# Reshaping a minibinder against the antitoxin HicB

The surface this binder covers on HicB, an antitoxin from Oerskovia, spans a few strands, a neighboring helix and the loops around them. The strands offer aromatic rings and exposed backbone, while the helix and its adjoining loop mix greasy side chains with acidic ones.

Target sequence: MSSTTYQAQVRRDGRWWFVYVPELDTAGQARTLSEARDVAQEVIGLYLDIEPETVSVELEIELPEAARELWTVAAEREAEARAAVAAAAAMRREAIRKMTHDGISQADSARALGISQQRVSQLIHS

Starting binder, 83 residues: MEEERELAREMVELARRFSRDPDSEYFRFMKKKGDAAAVIAFLLRILRENGMPPEEYEPIKKKLRRLMRDPDFREALREELAR

The predicted pose of the binder on its target:
Amino acid sequence: MSSTTYQAQVRRDGRWWFVYVPELDTAGQARTLSEARDVAQEVIGLYLDIEPETVSVELEIELPEAARELWTVAAEREAEARAAVAAAAAMRREAIRKMTHDGISQADSARALGISQQRVSQLIHS
Amino acid sequence: MEEERELAREMVELARRFSRDPDSEYFRFMKKKGDAAAVIAFLLRILRENGMPPEEYEPIKKKLRRLMRDPDFREALREELAR
Repeated sequence: MSSTTYQAQVRRDGRWWFVYVPELDTAGQARTLSEARDVAQEVIGLYLDIEPETVSVELEIELPEAARELWTVAAEREAEARAAVAAAAAMRREAIRKMTHDGISQADSARALGISQQRVSQLIHS
Repeated sequence: MEEERELAREMVELARRFSRDPDSEYFRFMKKKGDAAAVIAFLLRILRENGMPPEEYEPIKKKLRRLMRDPDFREALREELAR
């Protein structure tokens, strides 16, 4: 008994979505992305003469190139910002660690650093 | 048989009439590949979207699925799409 999950490559095609199944070299057309899975199942079912509901499909959605580029750059910029925030937090924790090692109380550390005592405690325990 | 070729001609004519973008990748795919499953899926979608009730739609779907297994019909459809 063999069960196959078909790949469906989905890309913009004018006002429609072109739904291509490379394994069978067949295609369908969807009005919205929410329909793309059903469209793939239907065309595969027709091609193989089986019920569409029994067809397993995995979608690979291709964004328009300009949008994909912007989305990718945005994700990279977010990752860079997150790393910078994490590095800053680590440096602040280290500063407080050094003050504690020198015997400075959390209260005095907060005053010296210009932050709340609650914030000092958060940095130490995070 | 002549009935099969006439049906293929009518289906291709219908597909061309209801294509809203004949330059689309999908329409070019249908013409170049002669893919019967793609043409039939397109036509069934058109019928459904234009309000064909299920009791009319389902018998047509069954007939077209049967025709998919007929090599003469598949060849006729492919030839008509190439025109």

Every structure and outcome here comes from computational prediction, and nothing has been measured in an assay. Each step makes one or two swaps in the template, the best design up to that point. Swaps are always in the binder, and they carry forward only when the template is replaced.

## Step 1: F to I at position 29, A to Y at position 37

Problem: Binder F29, in helix 2, lies against target F18, Y20, D25, T26 and A27. Binder A37, in helix 3, touches target Y47. Is predicted binding impaired by swapping in I and Y?

Solution: Yes, impaired. No reliable pose emerges, so either swap could be responsible.

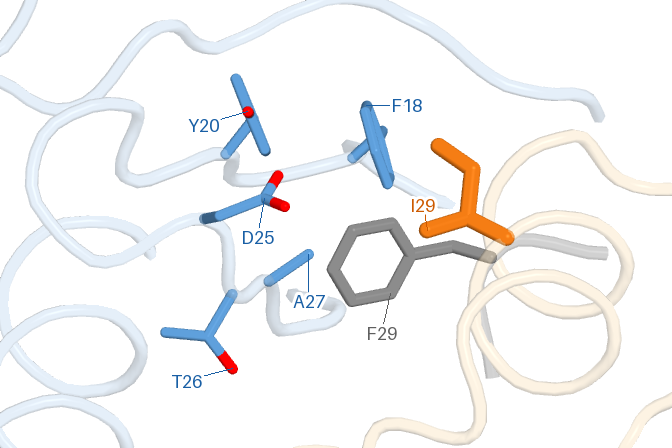
F to I at position 29 near target F18, Y20 and T26, with the old side chain gray, the new one orange and target residues blue. Only one of the repeated predictions is pictured each time, with dashes for its possible hydrogen bonds; the text follows the consensus of the predictions, so the two can differ.

## Step 2: A to S at position 41, R to F at position 45

Problem: In helix 3, binder A41 touches target V43. Binder R45 leans on target W16 and hydrogen bonds to Q29, but sits near the like-charged R31. In what direction, if any, would S and F move predicted binding?

Solution: Upward, and this becomes the template. Binder S41 still meets target V43, while F45 nestles against target W16, Q29, A30 and R31. Binder K61 also gains a salt bridge to target E42. Replacing a repelled charge with a ring plausibly helps, though neither swap is tested alone.

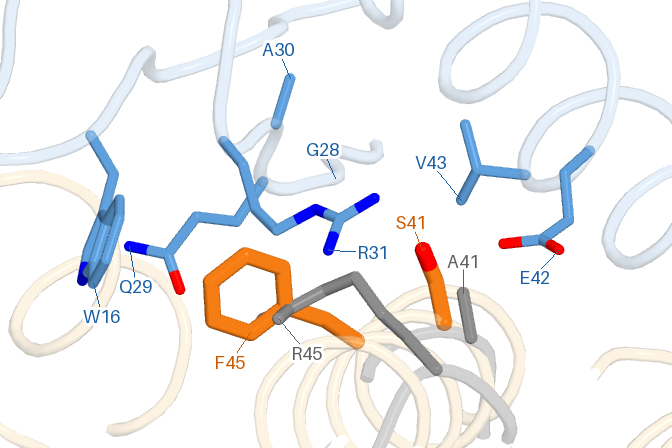
R to F at position 45 and A to S at position 41, with target W16, Q29, R31 and V43.

## Step 3: E to G at position 25, S to E at position 41

Problem: Binder E25, in helix 2, forms a salt bridge with target R11, touches F18 and makes a backbone hydrogen bond to D13. Binder S41 meets target V43. Does the version with G and E improve on the template?

Solution: No, predicted binding declines sharply. Glycine keeps only the backbone bond. Binder E41 presses against the equally negative target E42, which loses its salt bridge to binder R48. Both swaps probably hurt the charge match.

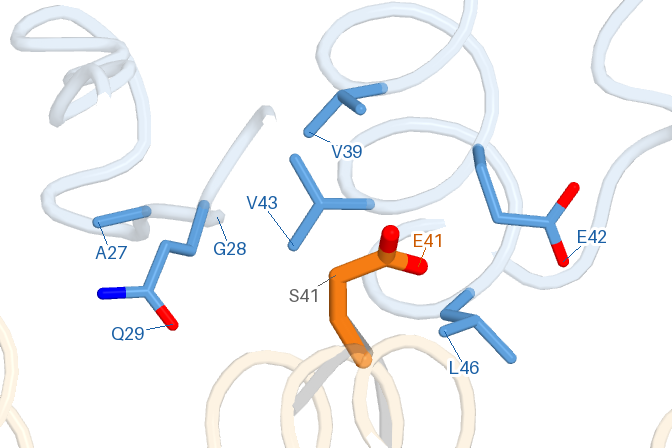
S to E at position 41, with target E42, V43 and L46.

## Step 4: F to I at position 29

Problem: Binder F29 spreads across the target's strands. True or false: isoleucine here, with no other swap, would outperform the template.

Solution: False, it is predicted to underperform. Isoleucine keeps target F18, Y20 and T26 but misses D25 and A27. Binder E25 and Y26 also lose their backbone bonds to target D13. A branched side chain seems to fit this surface less well than a flat ring.

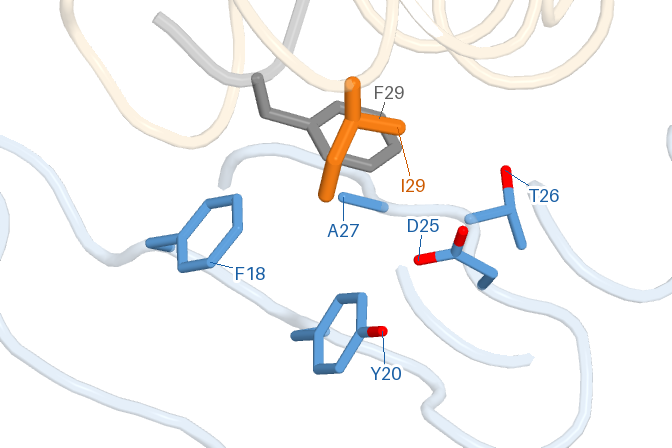
F to I at position 29, with target F18, Y20, D25, T26 and A27.

## Step 5: F to W at position 29, F to Y at position 42

Problem: Binder F29 covers the strands, while binder F42, in helix 3, only grazes target Q29. Are larger rings worth it?

Solution: Probably not; binding is predicted to fall. Tryptophan keeps most of the packing and hydrogen bonds to target D25, but the tyrosine finds no lasting partner. Binder D35 loses its hold on target T26 and Y47, and binder A37 leaves target L46. The added bulk may shift the fit.

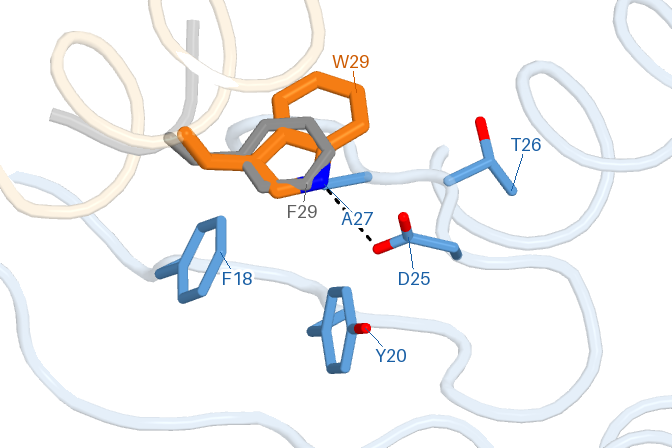
F to W at position 29, with target F18, Y20, D25 and A27.

## Step 6: E to S at position 49

Problem: Binder E49, in helix 3, rests against target W16. Is predicted binding impaired by serine?

Solution: Yes, impaired. Serine makes no steady contact, and binder D35 and A37 slip from target Y47 and L46 respectively. Glutamate's length probably matters for reaching the tryptophan.

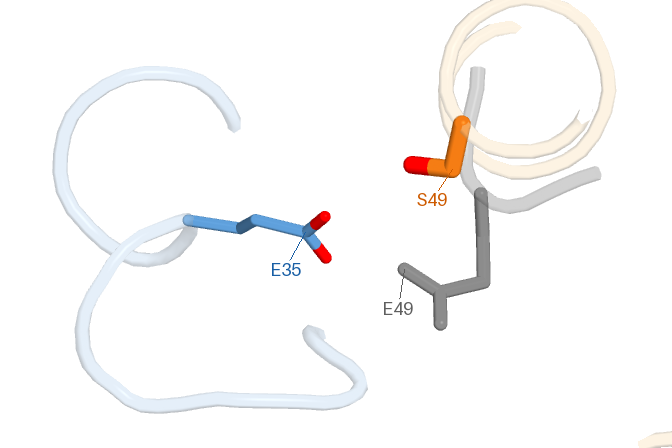
E to S at position 49, with the old binder laid onto the new pose and target E35 drawn.

## Step 7: A to L at position 37, R to Y at position 48

Problem: In helix 3, binder A37 touches target L46 and Y47, and binder R48 forms a salt bridge with target E42. Which way, if any, would L and Y move predicted binding?

Solution: Steeply downward, with no dependable pose. Leucine may crowd a tight spot, and tyrosine cannot supply the positive charge, but their effects cannot be separated.

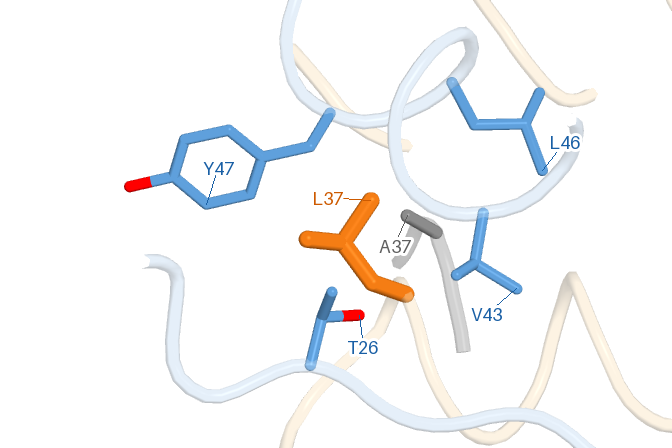
A to L at position 37, with target V43, L46 and Y47.

## Step 8: D to S at position 21, R to D at position 65

Problem: Binder D21, in a loop, brushes target G14. Binder R65, in helix 4, lies on target L46 and pairs with E51. Compared with the template, do S and D improve binding?

Solution: No, predicted binding declines a great deal. The serine has no steady partner, and binder D65 sits near the like-charged target D49. Binder K61 also loses its salt bridge to target E42. Reversing a charge beside this acidic loop is the likelier culprit.

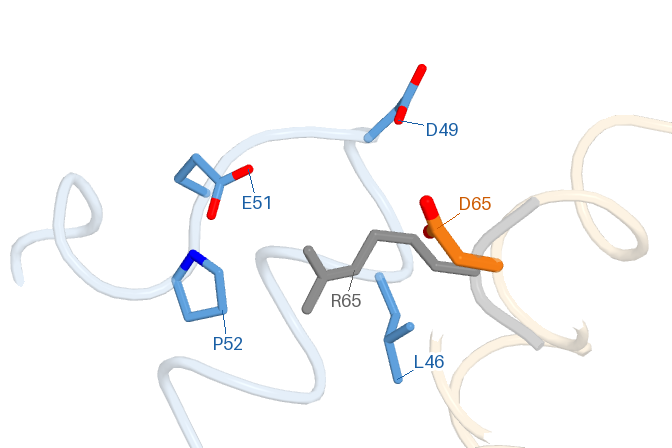
R to D at position 65, with target L46, D49 and E51.

## Step 9: E to H at position 25, L to K at position 44

Problem: Binder E25 pairs with target R11 and contacts D13 and F18. Binder L44, in helix 3, leans on target E42. True or false: H and K would outperform the template.

Solution: False, they are predicted to underperform badly, and the pose is uncertain. Giving up the acid that faces target R11 may contribute, but the lysine could too.

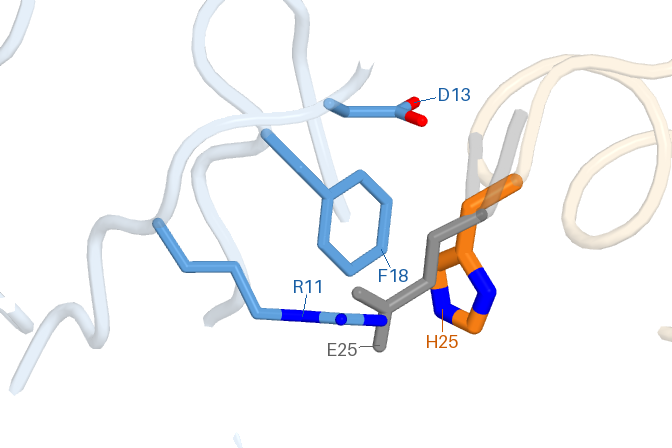
E to H at position 25, with target R11, D13 and F18.

## Step 10: E to D at position 49, R to L at position 69

Problem: Binder E49 touches target W16, and binder R69, in helix 4, forms a salt bridge with target D49. Are D and L worth trying?

Solution: Probably not; a large fall in binding is predicted. The aspartate gains a salt bridge to target R31 but leaves W16. Leucine touches target D49 with nothing polar to offer, and binder S41 and D35 lose target V43 and Y47 respectively. The new salt bridge apparently cannot offset these losses.

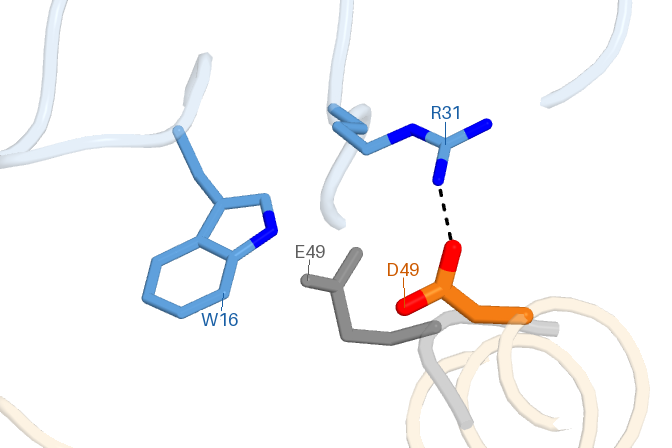
E to D at position 49, with target W16 and R31.

## Step 11: L to S at position 44, R to K at position 69

Problem: Binder L44 rests on target E42, and binder R69 pairs with target D49. Do S and K impair predicted binding?

Solution: Yes, they do. Lysine keeps the salt bridge, but serine loses touch with the target. Binder R48 and R65 also lose their salt bridges to target E42 and E51. The leucine may help brace this side of the interface, although it is not tested alone.

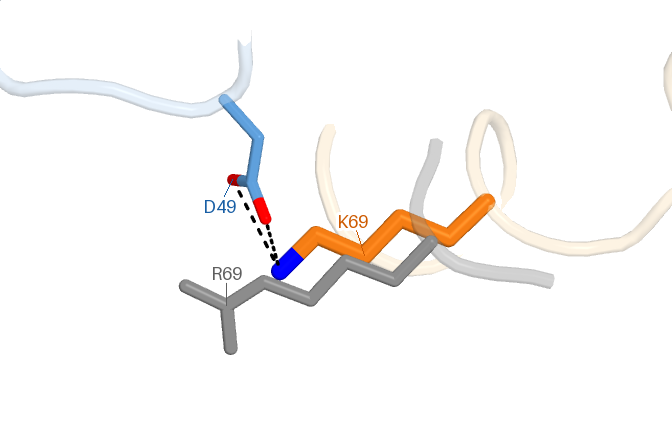
R to K at position 69, with target D49.

## Step 12: S to Y at position 41, R to E at position 69

Problem: Binder S41 sits against target V43, and binder R69 against target D49. In what direction, if any, would Y and E move predicted binding?

Solution: Far downward, with no trustworthy pose. Tyrosine may be too large for its space, and glutamate would face another acid. Either could explain the drop.

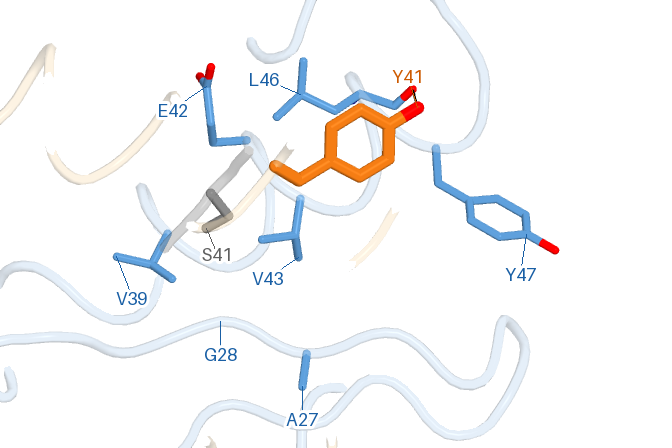
S to Y at position 41, with target A27, E42, V43 and L46.

## Step 13: K to Y at position 33, F to Y at position 42

Problem: In the template, binder K33, in helix 2, only skims target D25, and binder F42 only skims target Q29. Does the version with two tyrosines bind better?

Solution: No, predicted binding declines severely, and no convincing pose appears. The light original contacts do not explain so large a loss.

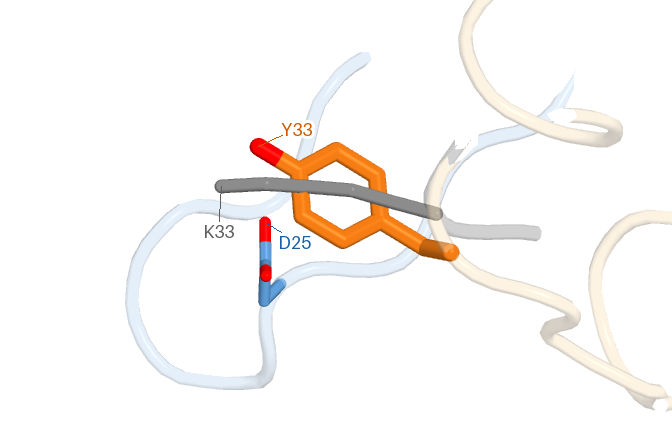
K to Y at position 33, with target D25.

## Step 14: R to Y at position 69

Problem: Binder R69 both touches target D49 and balances its charge. True or false: tyrosine would outperform it.

Solution: False, it is predicted to underperform. The ring touches target D49 without a salt bridge. Farther off, binder D35, A37 and F45 lose target Y47, L46 and Q29 respectively. Tyrosine seems to give up a polar interaction without supplying a replacement.

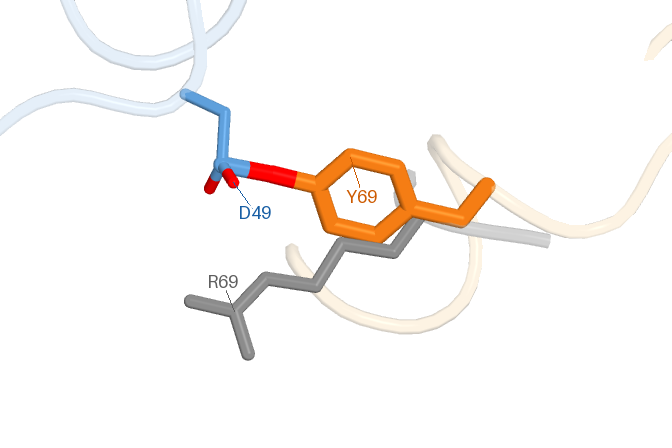
R to Y at position 69, with target D49.

## Step 15: F to H at position 29

Problem: Binder F29 contacts target F18, Y20, D25, T26 and A27. Is histidine worth it?

Solution: Probably, yes. A gain in binding is predicted, and this becomes the template. Histidine keeps all those partners. Binder D35 now lies against target T26 and hydrogen bonds to the backbone of A27, though the same outlying contacts lost in step 14 go here too. A compact, polar ring may suit a patch that mixes aromatics with polar groups.

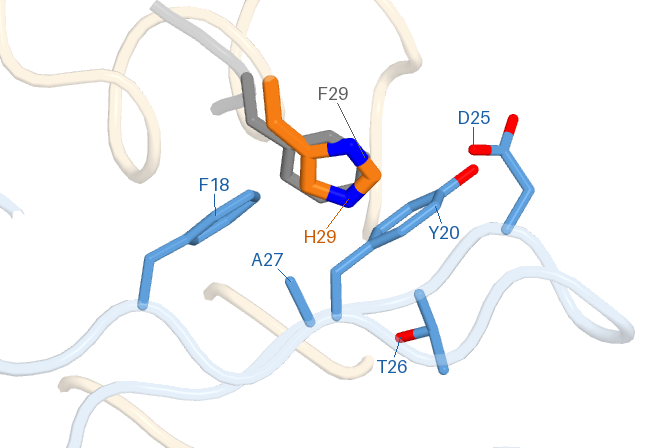
F to H at position 29, with target F18, Y20, D25, T26 and A27.

## Step 16: Y to A at position 26, D to N at position 35

Problem: Binder Y26, in helix 2, covers target F18, A27, G28 and Q29 and makes a backbone bond to D13. Binder D35, in a loop, hydrogen bonds to target T26 and A27. Is predicted binding impaired by A and N?

Solution: Yes, impaired. Alanine keeps only target D13 and F18. Asparagine holds target T26 and trades A27 for the D25 backbone and Y47. Losing the tyrosine's broad coverage is the likelier cost.

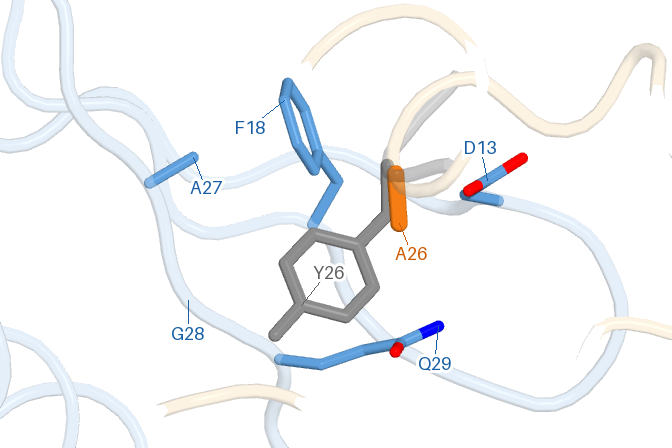
Y to A at position 26, with target D13, F18, A27, G28 and Q29.

## Step 17: A to S at position 38

Problem: Binder A38, in helix 3, lightly touches target T26, A27 and V43. Which way, if any, would serine move predicted binding?

Solution: Downward. Serine makes the same faint contacts. Binder D35 loses its bond to the target A27 backbone, but other contacts appear, so the cause is unclear. A hydroxyl may be poorly satisfied in this spot.

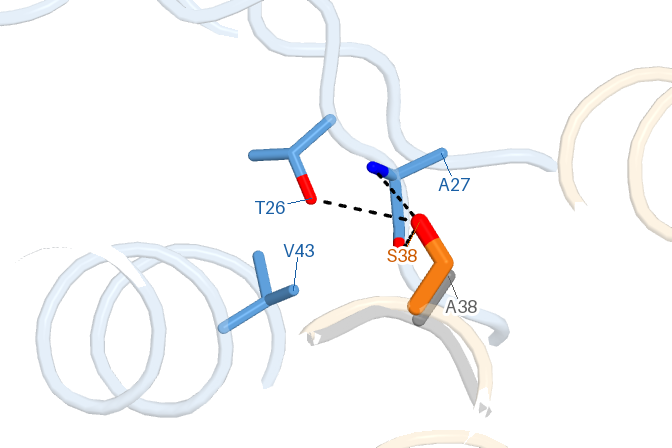
A to S at position 38, with target T26, A27 and V43.

## Step 18: I to A at position 40, R to Q at position 69

Problem: Binder I40, in helix 3, rests on target L46, and binder R69 pairs with target D49. Compared with the template, do A and Q improve binding?

Solution: Yes, predicted binding improves, and both swaps are kept. Alanine still touches target L46. Glutamine stays against target D49 and hydrogen bonds to the Y47 backbone. Binder A37, L44 and F45 regain target L46, E42 and Q29 respectively. Less bulk may let the helix settle, or the new bond may replace the salt bridge; neither swap is isolated.

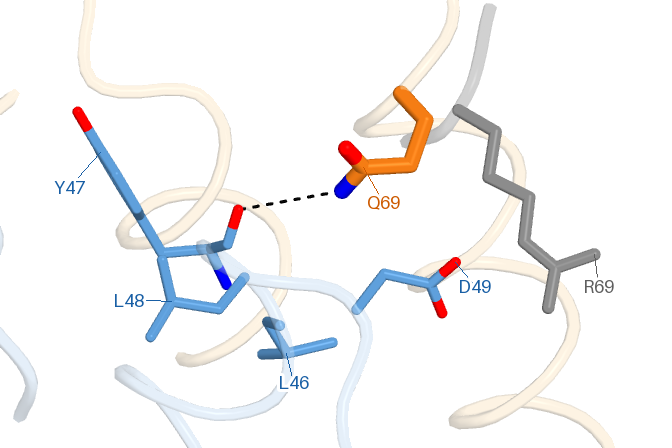
R to Q at position 69, with target L46, Y47, L48 and D49.

## The resulting design

The best design overall comes from step 18 and carries H29, A40, S41, F45 and Q69. Its modelled interface is confident, and it is predicted to bind far better than the start.

Final binder: MEEERELAREMVELARRFSRDPDSEYFRHMKKKGDAAAVASFLLFILRENGMPPEEYEPIKKKLRRLMQDPDFREALREELAR

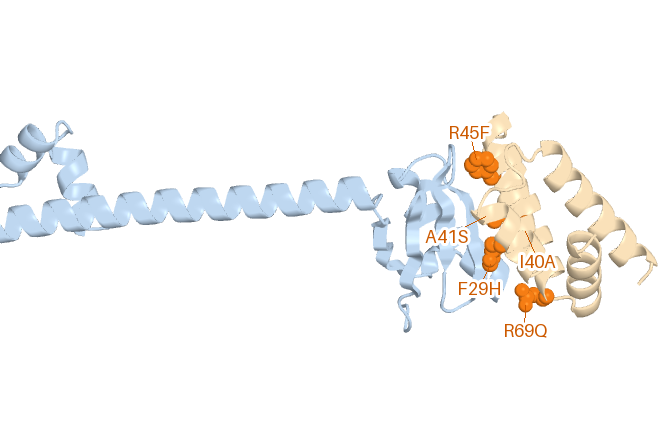
The whole final complex, with the target pale blue, the binder pale orange and side chains that differ from the start as orange spheres.

## What HicB wants from a binder

Over the target's strands, the predictions favor flat rings: binder Y26 and H29 around target F18, and binder F45 beside target W16 and R31. At position 29, histidine beats phenylalanine, which beats isoleucine. They also favor keeping binder E25 opposite target R11, D35 bonded to target T26 and A27, and the long E49 over serine.

Along the target's helix, the favored designs have small side chains at binder positions 37, 38, 40 and 41, with leucine at 44. Binder R48, K61 and R65 answer the acidic target E42, D49 and E51. Position 69 can do without a charge, since the best design uses glutamine's hydrogen bond there.

The predictions argue against acids at binder positions 41, 65 and 69, bulk at 37 and 41, and tyrosine at 42. Those warnings come from paired swaps, so they are less certain than the single-swap results against serine at 38 or 49 and tyrosine at 69.